# Mutations at the interface between a minibinder and a YwqK family antitoxin

The target was a YwqK family antitoxin from a *Pontibacter* toxin-antitoxin system.

Target sequence: MSETYMGQRHGGTSVYYENGNMKTYAMYKQGLPHGDTIAYYLNGRKEFEGKYVEGMADSTSTYYTEDGKIRTIMNHKDGVMHGPFVRYFPRTDVVFMEGQYMNGKVVDTLEIYHDNGIKVRECYFNRNGENIGCKDF

Starting binder sequence: MKKLVLEPGPDLDPVISALEALLMSNDKGQAAILDVEYDPEEQKLVLIIDPENPGVPISEEELEEALKEAIEEELGIDPDDVEIEIKRRELDF

Predicted complex (target, then binder):
Amino acid sequence: MSETYMGQRHGGTSVYYENGNMKTYAMYKQGLPHGDTIAYYLNGRKEFEGKYVEGMADSTSTYYTEDGKIRTIMNHKDGVMHGPFVRYFPRTDVVFMEGQYMNGKVVDTLEIYHDNGIKVRECYFNRNGENIGCKDF
Amino acid sequence: MKKLVLEPGPDLDPVISALEALLMSNDKGQAAILDVEYDPEEQKLVLIIDPENPGVPISEEELEEALKEAIEEELGIDPDDVEIEIKRRELDF
Repeated sequence: MSETYMGQRHGGTSVYYENGNMKTYAMYKQGLPHGDTIAYYLNGRKEFEGKYVEGMADSTSTYYTEDGKIRTIMNHKDGVMHGPFVRYFPRTDVVFMEGQYMNGKVVDTLEIYHDNGIKVRECYFNRNGENIGCKDF
Repeated sequence: MKKLVLEPGPDLDPVISALEALLMSNDKGQAAILDVEYDPEEQKLVLIIDPENPGVPISEEELEEALKEAIEEELGIDPDDVEIEIKRRELDF
């Protein structure tokens, strides 16, 4: 079911799977995603949630695995990856890697972990996203 | 092409993690990959990439070769027995 204004999507829009579970929910303004967005797996659990501003990803997005655990937390500015990110080992609460984006590129320190929680690598990137060295543990 | 018989779940996690670590550590190919999945009906690995990161210098061919290398190293399986598809993440908003 969609809301419209002036023949364009405006307000909440929902799409459903054949089993009746919600598949997606998104807010629209003037035909563009604008506001909260959510996607779901067939089993009814969240697959993705985030925000859009005038059709572009903005602020924090969260991706999940089918069991409901967080897979990735990512940040965007004006549709481009920008800010902190964290990625977990699938179907666990254990951090796999974490770092920072600036204008679509990884910058500063990328930290990578073993699935037992022990850090195994740090890589260092300049402002242009170029790797300037790694340290293995 | 021979079809690979893989069990879904933890047998693939080390391959996925190794590929992600290699690509994120690479000075040319950063953070394009959102996920790697196994499709049991088609018996293939599916790389899901972020279409909004156009500056990634690594090609789809290079991604496929890196995944094949990781499969051989982590699972000891002939990479020619593995079918790989590269797929863009699309949410229907």

All structures and effects on binding were computed rather than measured, each outcome reflecting how a model judged the predicted interface.

## The first helix and the loops

In the first trial, the D27G/A32L variant was predicted to bind more tightly than the starting binder, and it became the working design. In the loop after the first helix, G27 gave up the aspartate's contact with target N131, while L32 reached target M74, where alanine had made no lasting contact. The added hydrophobic contact may have helped, although neither mutation was tested alone.

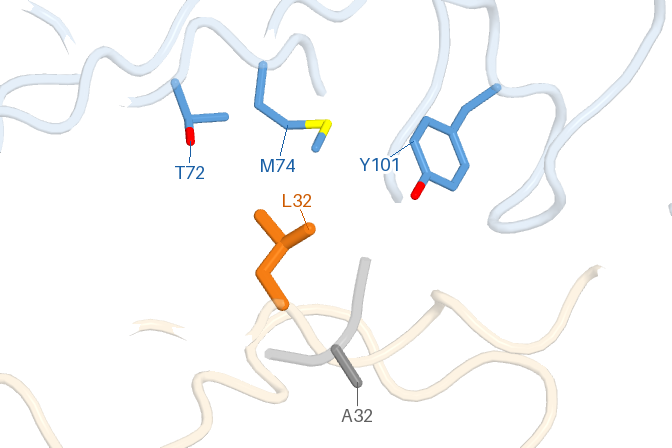
A32L beside target T72, M74 and Y101, with the old binder laid onto the new pose, the old side chain gray, the new one orange and target residues blue. Each close-up shows one of several predicted models, with close polar atoms joined by dashes; some don't hold up in repeat predictions, and the text doesn't count them.

When the binder took on D13Q/M24Y, its predicted engagement with the target was impaired, and the pair was dropped. In the first helix, Q13 still lay against target P90 but lost the salt bridge to target R91. Y24 met the same target residues as methionine: F85, M97 and L110. Either the lost charge or the stiffer, bulkier ring could have been responsible.

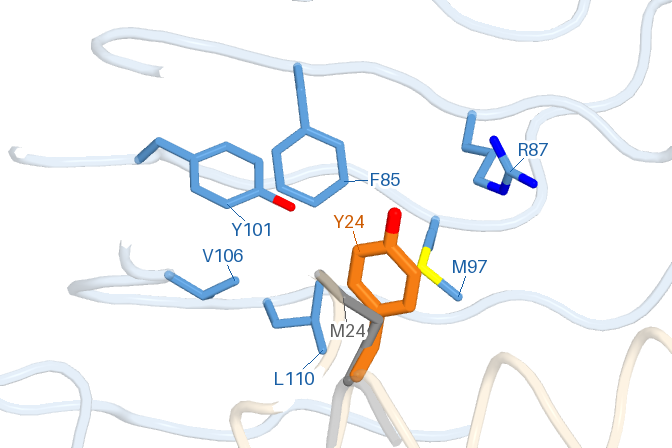
M24Y among target F85, M97 and L110.

With L32F/F93Y introduced, the computed verdict for binding was little change, and the working design stood. F32 lost the leucine's contact with target M74. At the binder's C-terminus, Y93 kept a backbone hydrogen bond to target Y28 and contact with T37, but left A26, F48 and Y52. The contacts did not explain why these losses were tolerated.

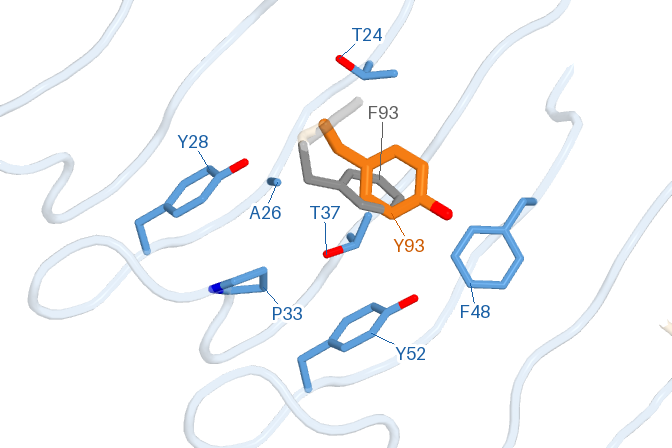
F93Y with target A26, Y28, T37, F48 and Y52.

E20A/Q30D seemed to leave predicted affinity far lower and was discarded. Helix residue E20 had formed salt bridges with target R71 and R87, whereas loop residue Q30 had only grazed the target. The variant could not be placed reliably, so the importance of those bridges was an inference from the earlier structure.

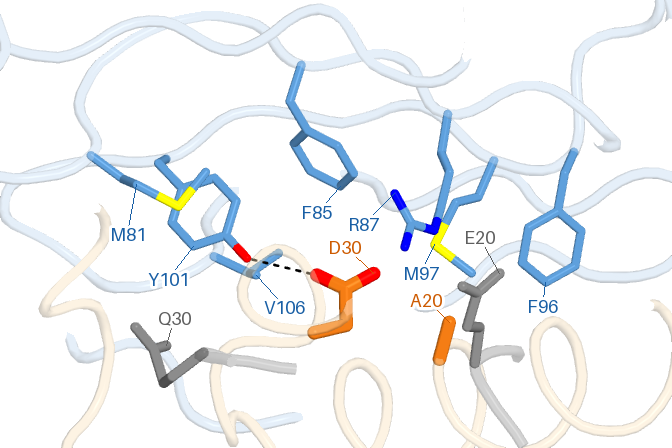
E20A/Q30D with target M81, R87, F96 and Y101.

The D13S/G27D variant was expected to bind much less tightly than the working design and was not kept. S13 reduced the salt bridge with target R91 to a hydrogen bond, and the restored D27 lay at the edge of target E130 and N131. Weaker attraction to the arginine and an acid near E130 may both have been costly.

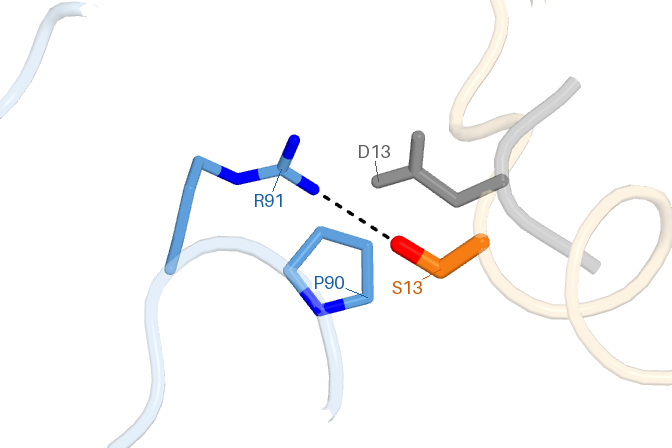
D13S beside target P90 and R91.

Once the binder carried S25L/R89W, its modelled engagement was roughly preserved, and the working design stayed unchanged. Helix residue L25 traded a hydrogen bond to target R121 for nonpolar contact with I112 and C123. In the binder's tail, W89 replaced the salt bridge to target E47 with a hydrogen bond and reached F48 and Y63. Losses elsewhere, including the contact between binder L32 and target M74, may have offset the gains.

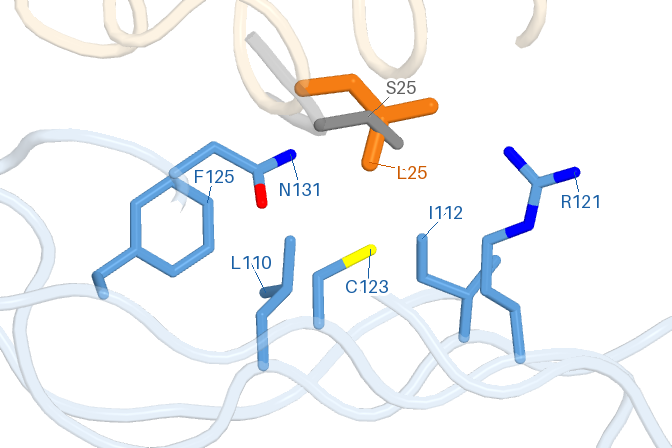
S25L with target I112, R121, C123 and N131.

For D13L/S25K, the computed verdict was severe impairment, and the pair was rejected. No dependable pose emerged. Leucine could not have kept the aspartate's salt bridge to target R91, and lysine put a positive charge where serine had bonded to target R121, so either mutation was a plausible cause.

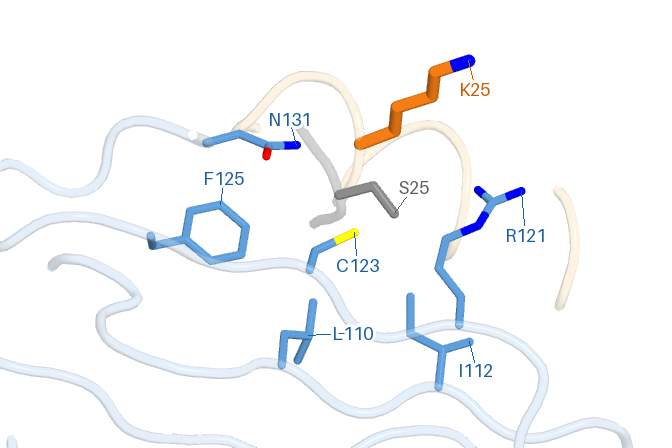
S25K with target I112, R121, C123 and N131.

D13T/N53S appeared to leave predicted affinity far lower and was set aside. Threonine removed the charge facing target R91, while serine shortened a loop residue that had rested on target M81. The variant's placement was too uncertain to reveal new contacts.

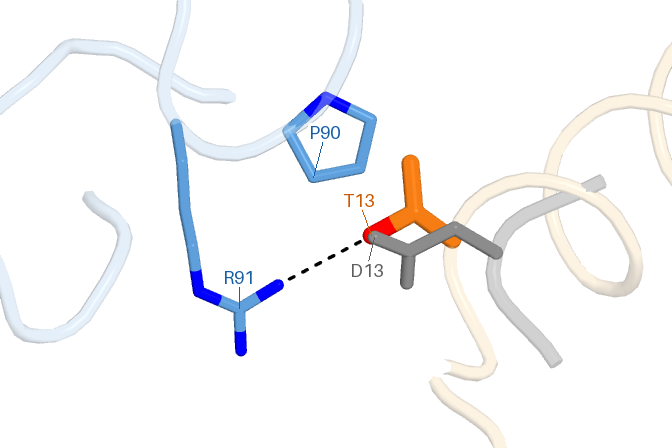
D13T beside target P90 and R91.

## The target's arginines and hydrophobic patches

The I16E/L91F variant was predicted to bind more tightly and became the working design. Helix residue I16 had only skimmed target R71, but E16 formed salt bridges with both R71 and R87. In the tail, F91 kept the leucine's contact with target F48 and added A39 and E47. Complementary charge and a broader ring could each have contributed, despite binder L32 leaving target M74.

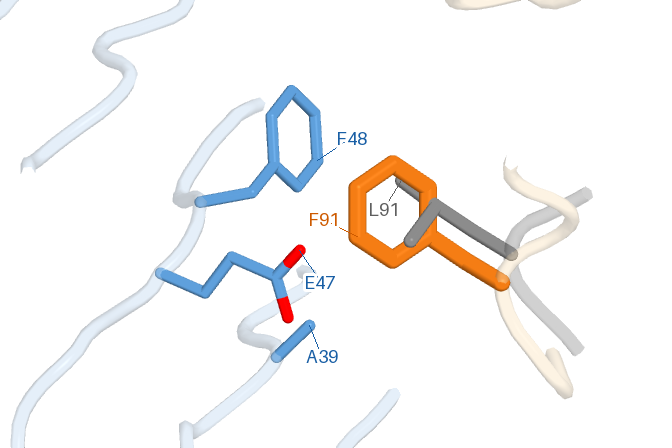
L91F with target A39, E47 and F48.

When the binder took on N26W/F93L, its expected engagement was greatly impaired, and neither mutation was retained. Helix residue N26 had brushed target F125, whereas W26 found no stable partner. L93 still met target T24, A26 and Y28, but lost T37, I38, F48 and the backbone bond to Y28, suggesting that leucine was too small to span this patch.

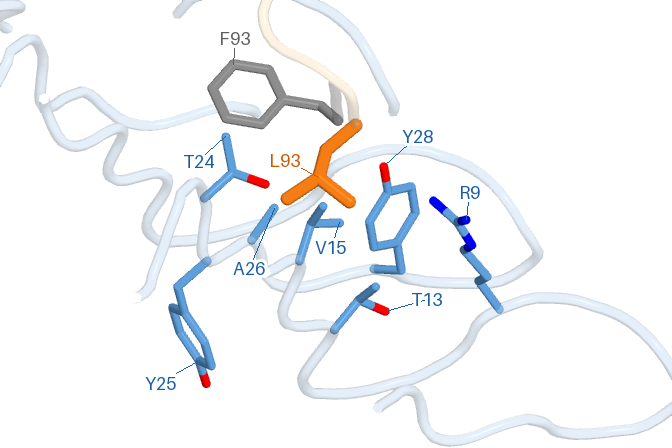
F93L with target T24, A26 and Y28.

With M24L/N53W introduced, the computed verdict was a large impairment, and the working design stood. Binder M24 had nestled among target F85, M97, Y101, V106 and L110, and binder N53 had hydrogen-bonded to target H76 beside M81. Branched leucine or bulky tryptophan may have fitted poorly, but no trustworthy pose was available to distinguish them.

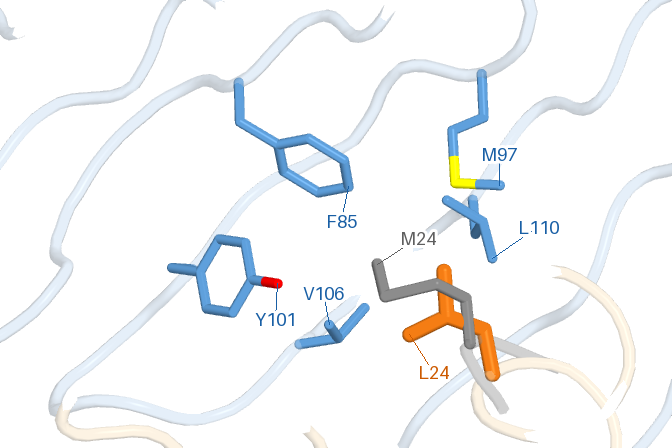
M24L with target F85, M97, Y101, V106 and L110.

G9E/S25I seemed to leave predicted affinity higher, and both mutations entered the working design. Loop position 9 made no persistent target contact before or after. I25 exchanged the hydrogen bond to target R121 for packing against I112 and C123, keeping its backbone bond to N131. That patch plausibly suited a hydrophobic residue, yet leucine had made the same contacts without a net gain, so side-chain shape or the accompanying mutations presumably mattered.

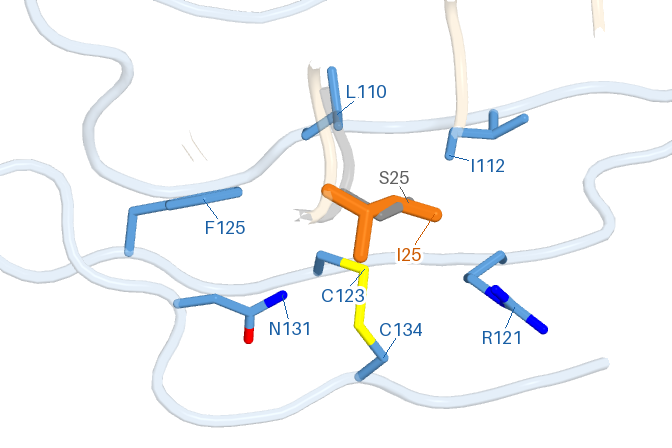
S25I with target I112, R121, C123 and N131.

## The loops at the rim and the neighbouring helix

The Q30N/V56N variant was expected to bind about as tightly as the working design and was not adopted. The shorter N30 lost a hydrogen bond to the backbone of target G104, and loop position 56 remained marginal near target K105. That bond therefore appeared dispensable.

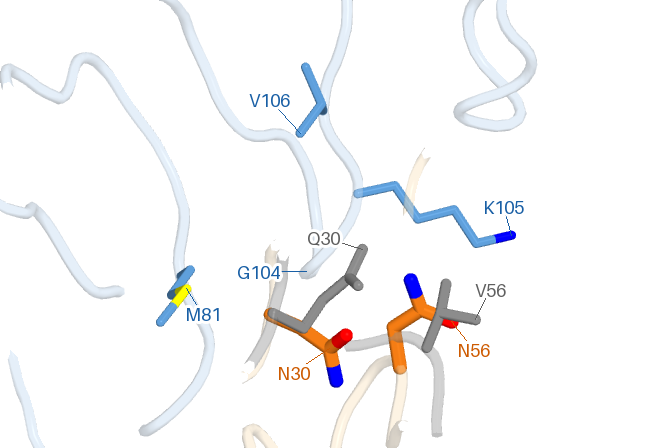
Q30N/V56N with target M81, G104, K105 and V106.

Once the binder carried G29F/D50P, its modelled engagement was sharply impaired, and these loop mutations were discarded. F29 lost the glycine's backbone hydrogen bond to target Y101, and P50 lost the aspartate's hydrogen bond and close contact with target Y63. Binder M24 also withdrew from target V106 and L110, suggesting that restricting the loops disturbed the helix.

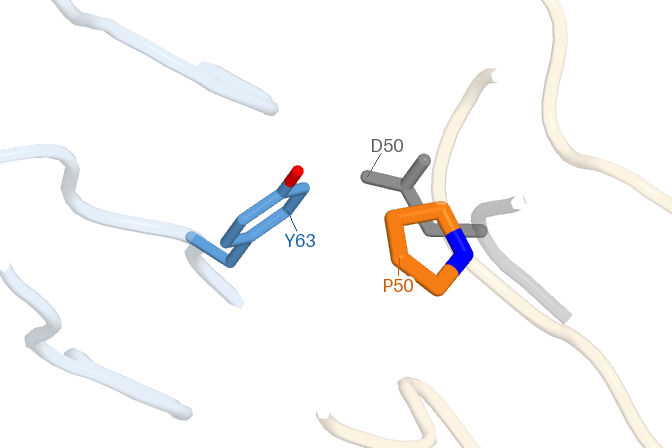
D50P beside target Y63.

For E16R/N53D, the computed verdict was impairment, and the pair was dropped. R16 reached target P90, but replaced the salt bridges to target R71 and R87 with a positive charge near R71 and R91. Binder position 53 stayed peripheral, making the charge reversal the likelier cause.

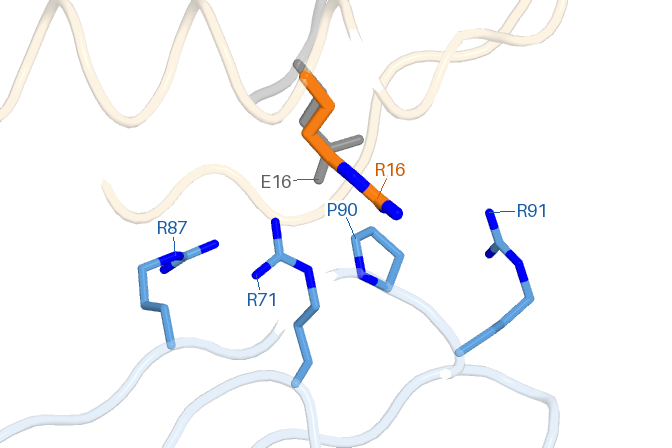
E16R with target R71, R87, P90 and R91.

D50P/E52I appeared to leave predicted affinity lower and was not kept. P50 again loosened contact with target Y63, and loop residue I52 lost the glutamate's faint contacts with target Y52 and M81. New interactions in the tail, including a salt bridge from binder D92 to target K23, evidently did not compensate.

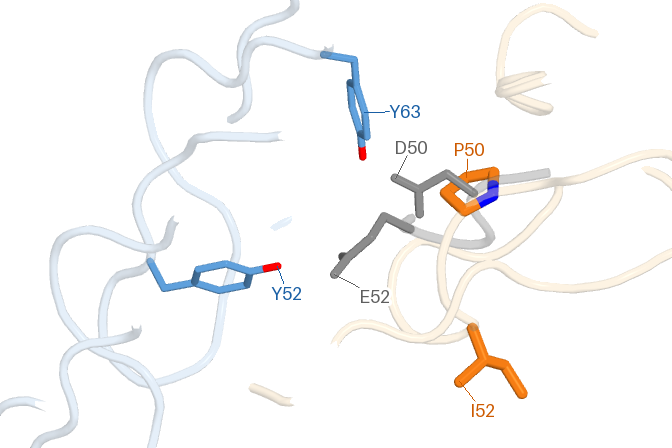
D50P/E52I with target Y52 and Y63.

The Q30N/D50G variant was predicted to bind more tightly and became the working design. N30 and G50 gave up hydrogen bonds to target G104 and Y63, respectively, while binder N53 regained one to target H76. The lost contacts did not explain the gain, though glycine may have let its loop settle. Since both glycine and proline sacrificed the Y63 bond, the proline variants more likely suffered from rigidity or their partner mutations.

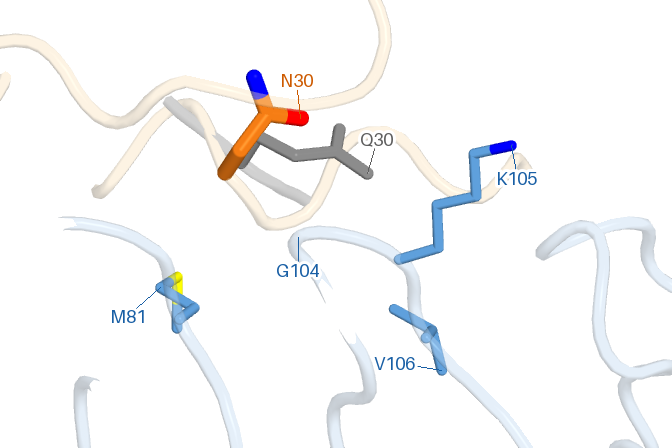
Q30N with target M81, G104, K105 and V106.

## The interface as a whole

The best design overall carried G9E/I16E/S25I/D27G/Q30N/A32L/D50G/L91F. Its interface was modelled with confidence, and it was predicted to bind far better than the starting binder.

Final binder sequence: MKKLVLEPEPDLDPVESALEALLMINGKGNALILDVEYDPEEQKLVLIIGPENPGVPISEEELEEALKEAIEEELGIDPDDVEIEIKRREFDF

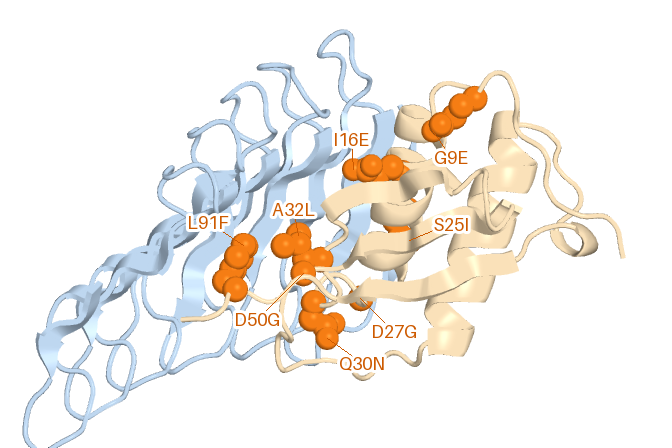
The final complex, with the target pale blue, the binder pale orange and side chains that differ from the start as orange spheres.

The predictions favored an acidic helix face against the target's arginines, with binder D13 meeting R91, E16 meeting R71, and E20 meeting R71 and R87. Further along, they favored hydrophobic side chains: flexible M24 against target F85, M97 and L110, and I25 against target I112 and C123. In the tail, aromatic F91 and F93 covered the surface around target F48, and tyrosine appeared tolerable at 93. The preferred loops had glycine at 27, 29 and 50, L32 against target Y63 and M74, and N53 bonded to target H76.

Because mutations came in pairs, each positional preference remained an inference. Within that limit, the predictions favored binders that avoided removing the helix's acids, placing positive charge at 16 or 25, replacing M24 or N53, losing the ring at 93, or restricting the loops at 29 and 50.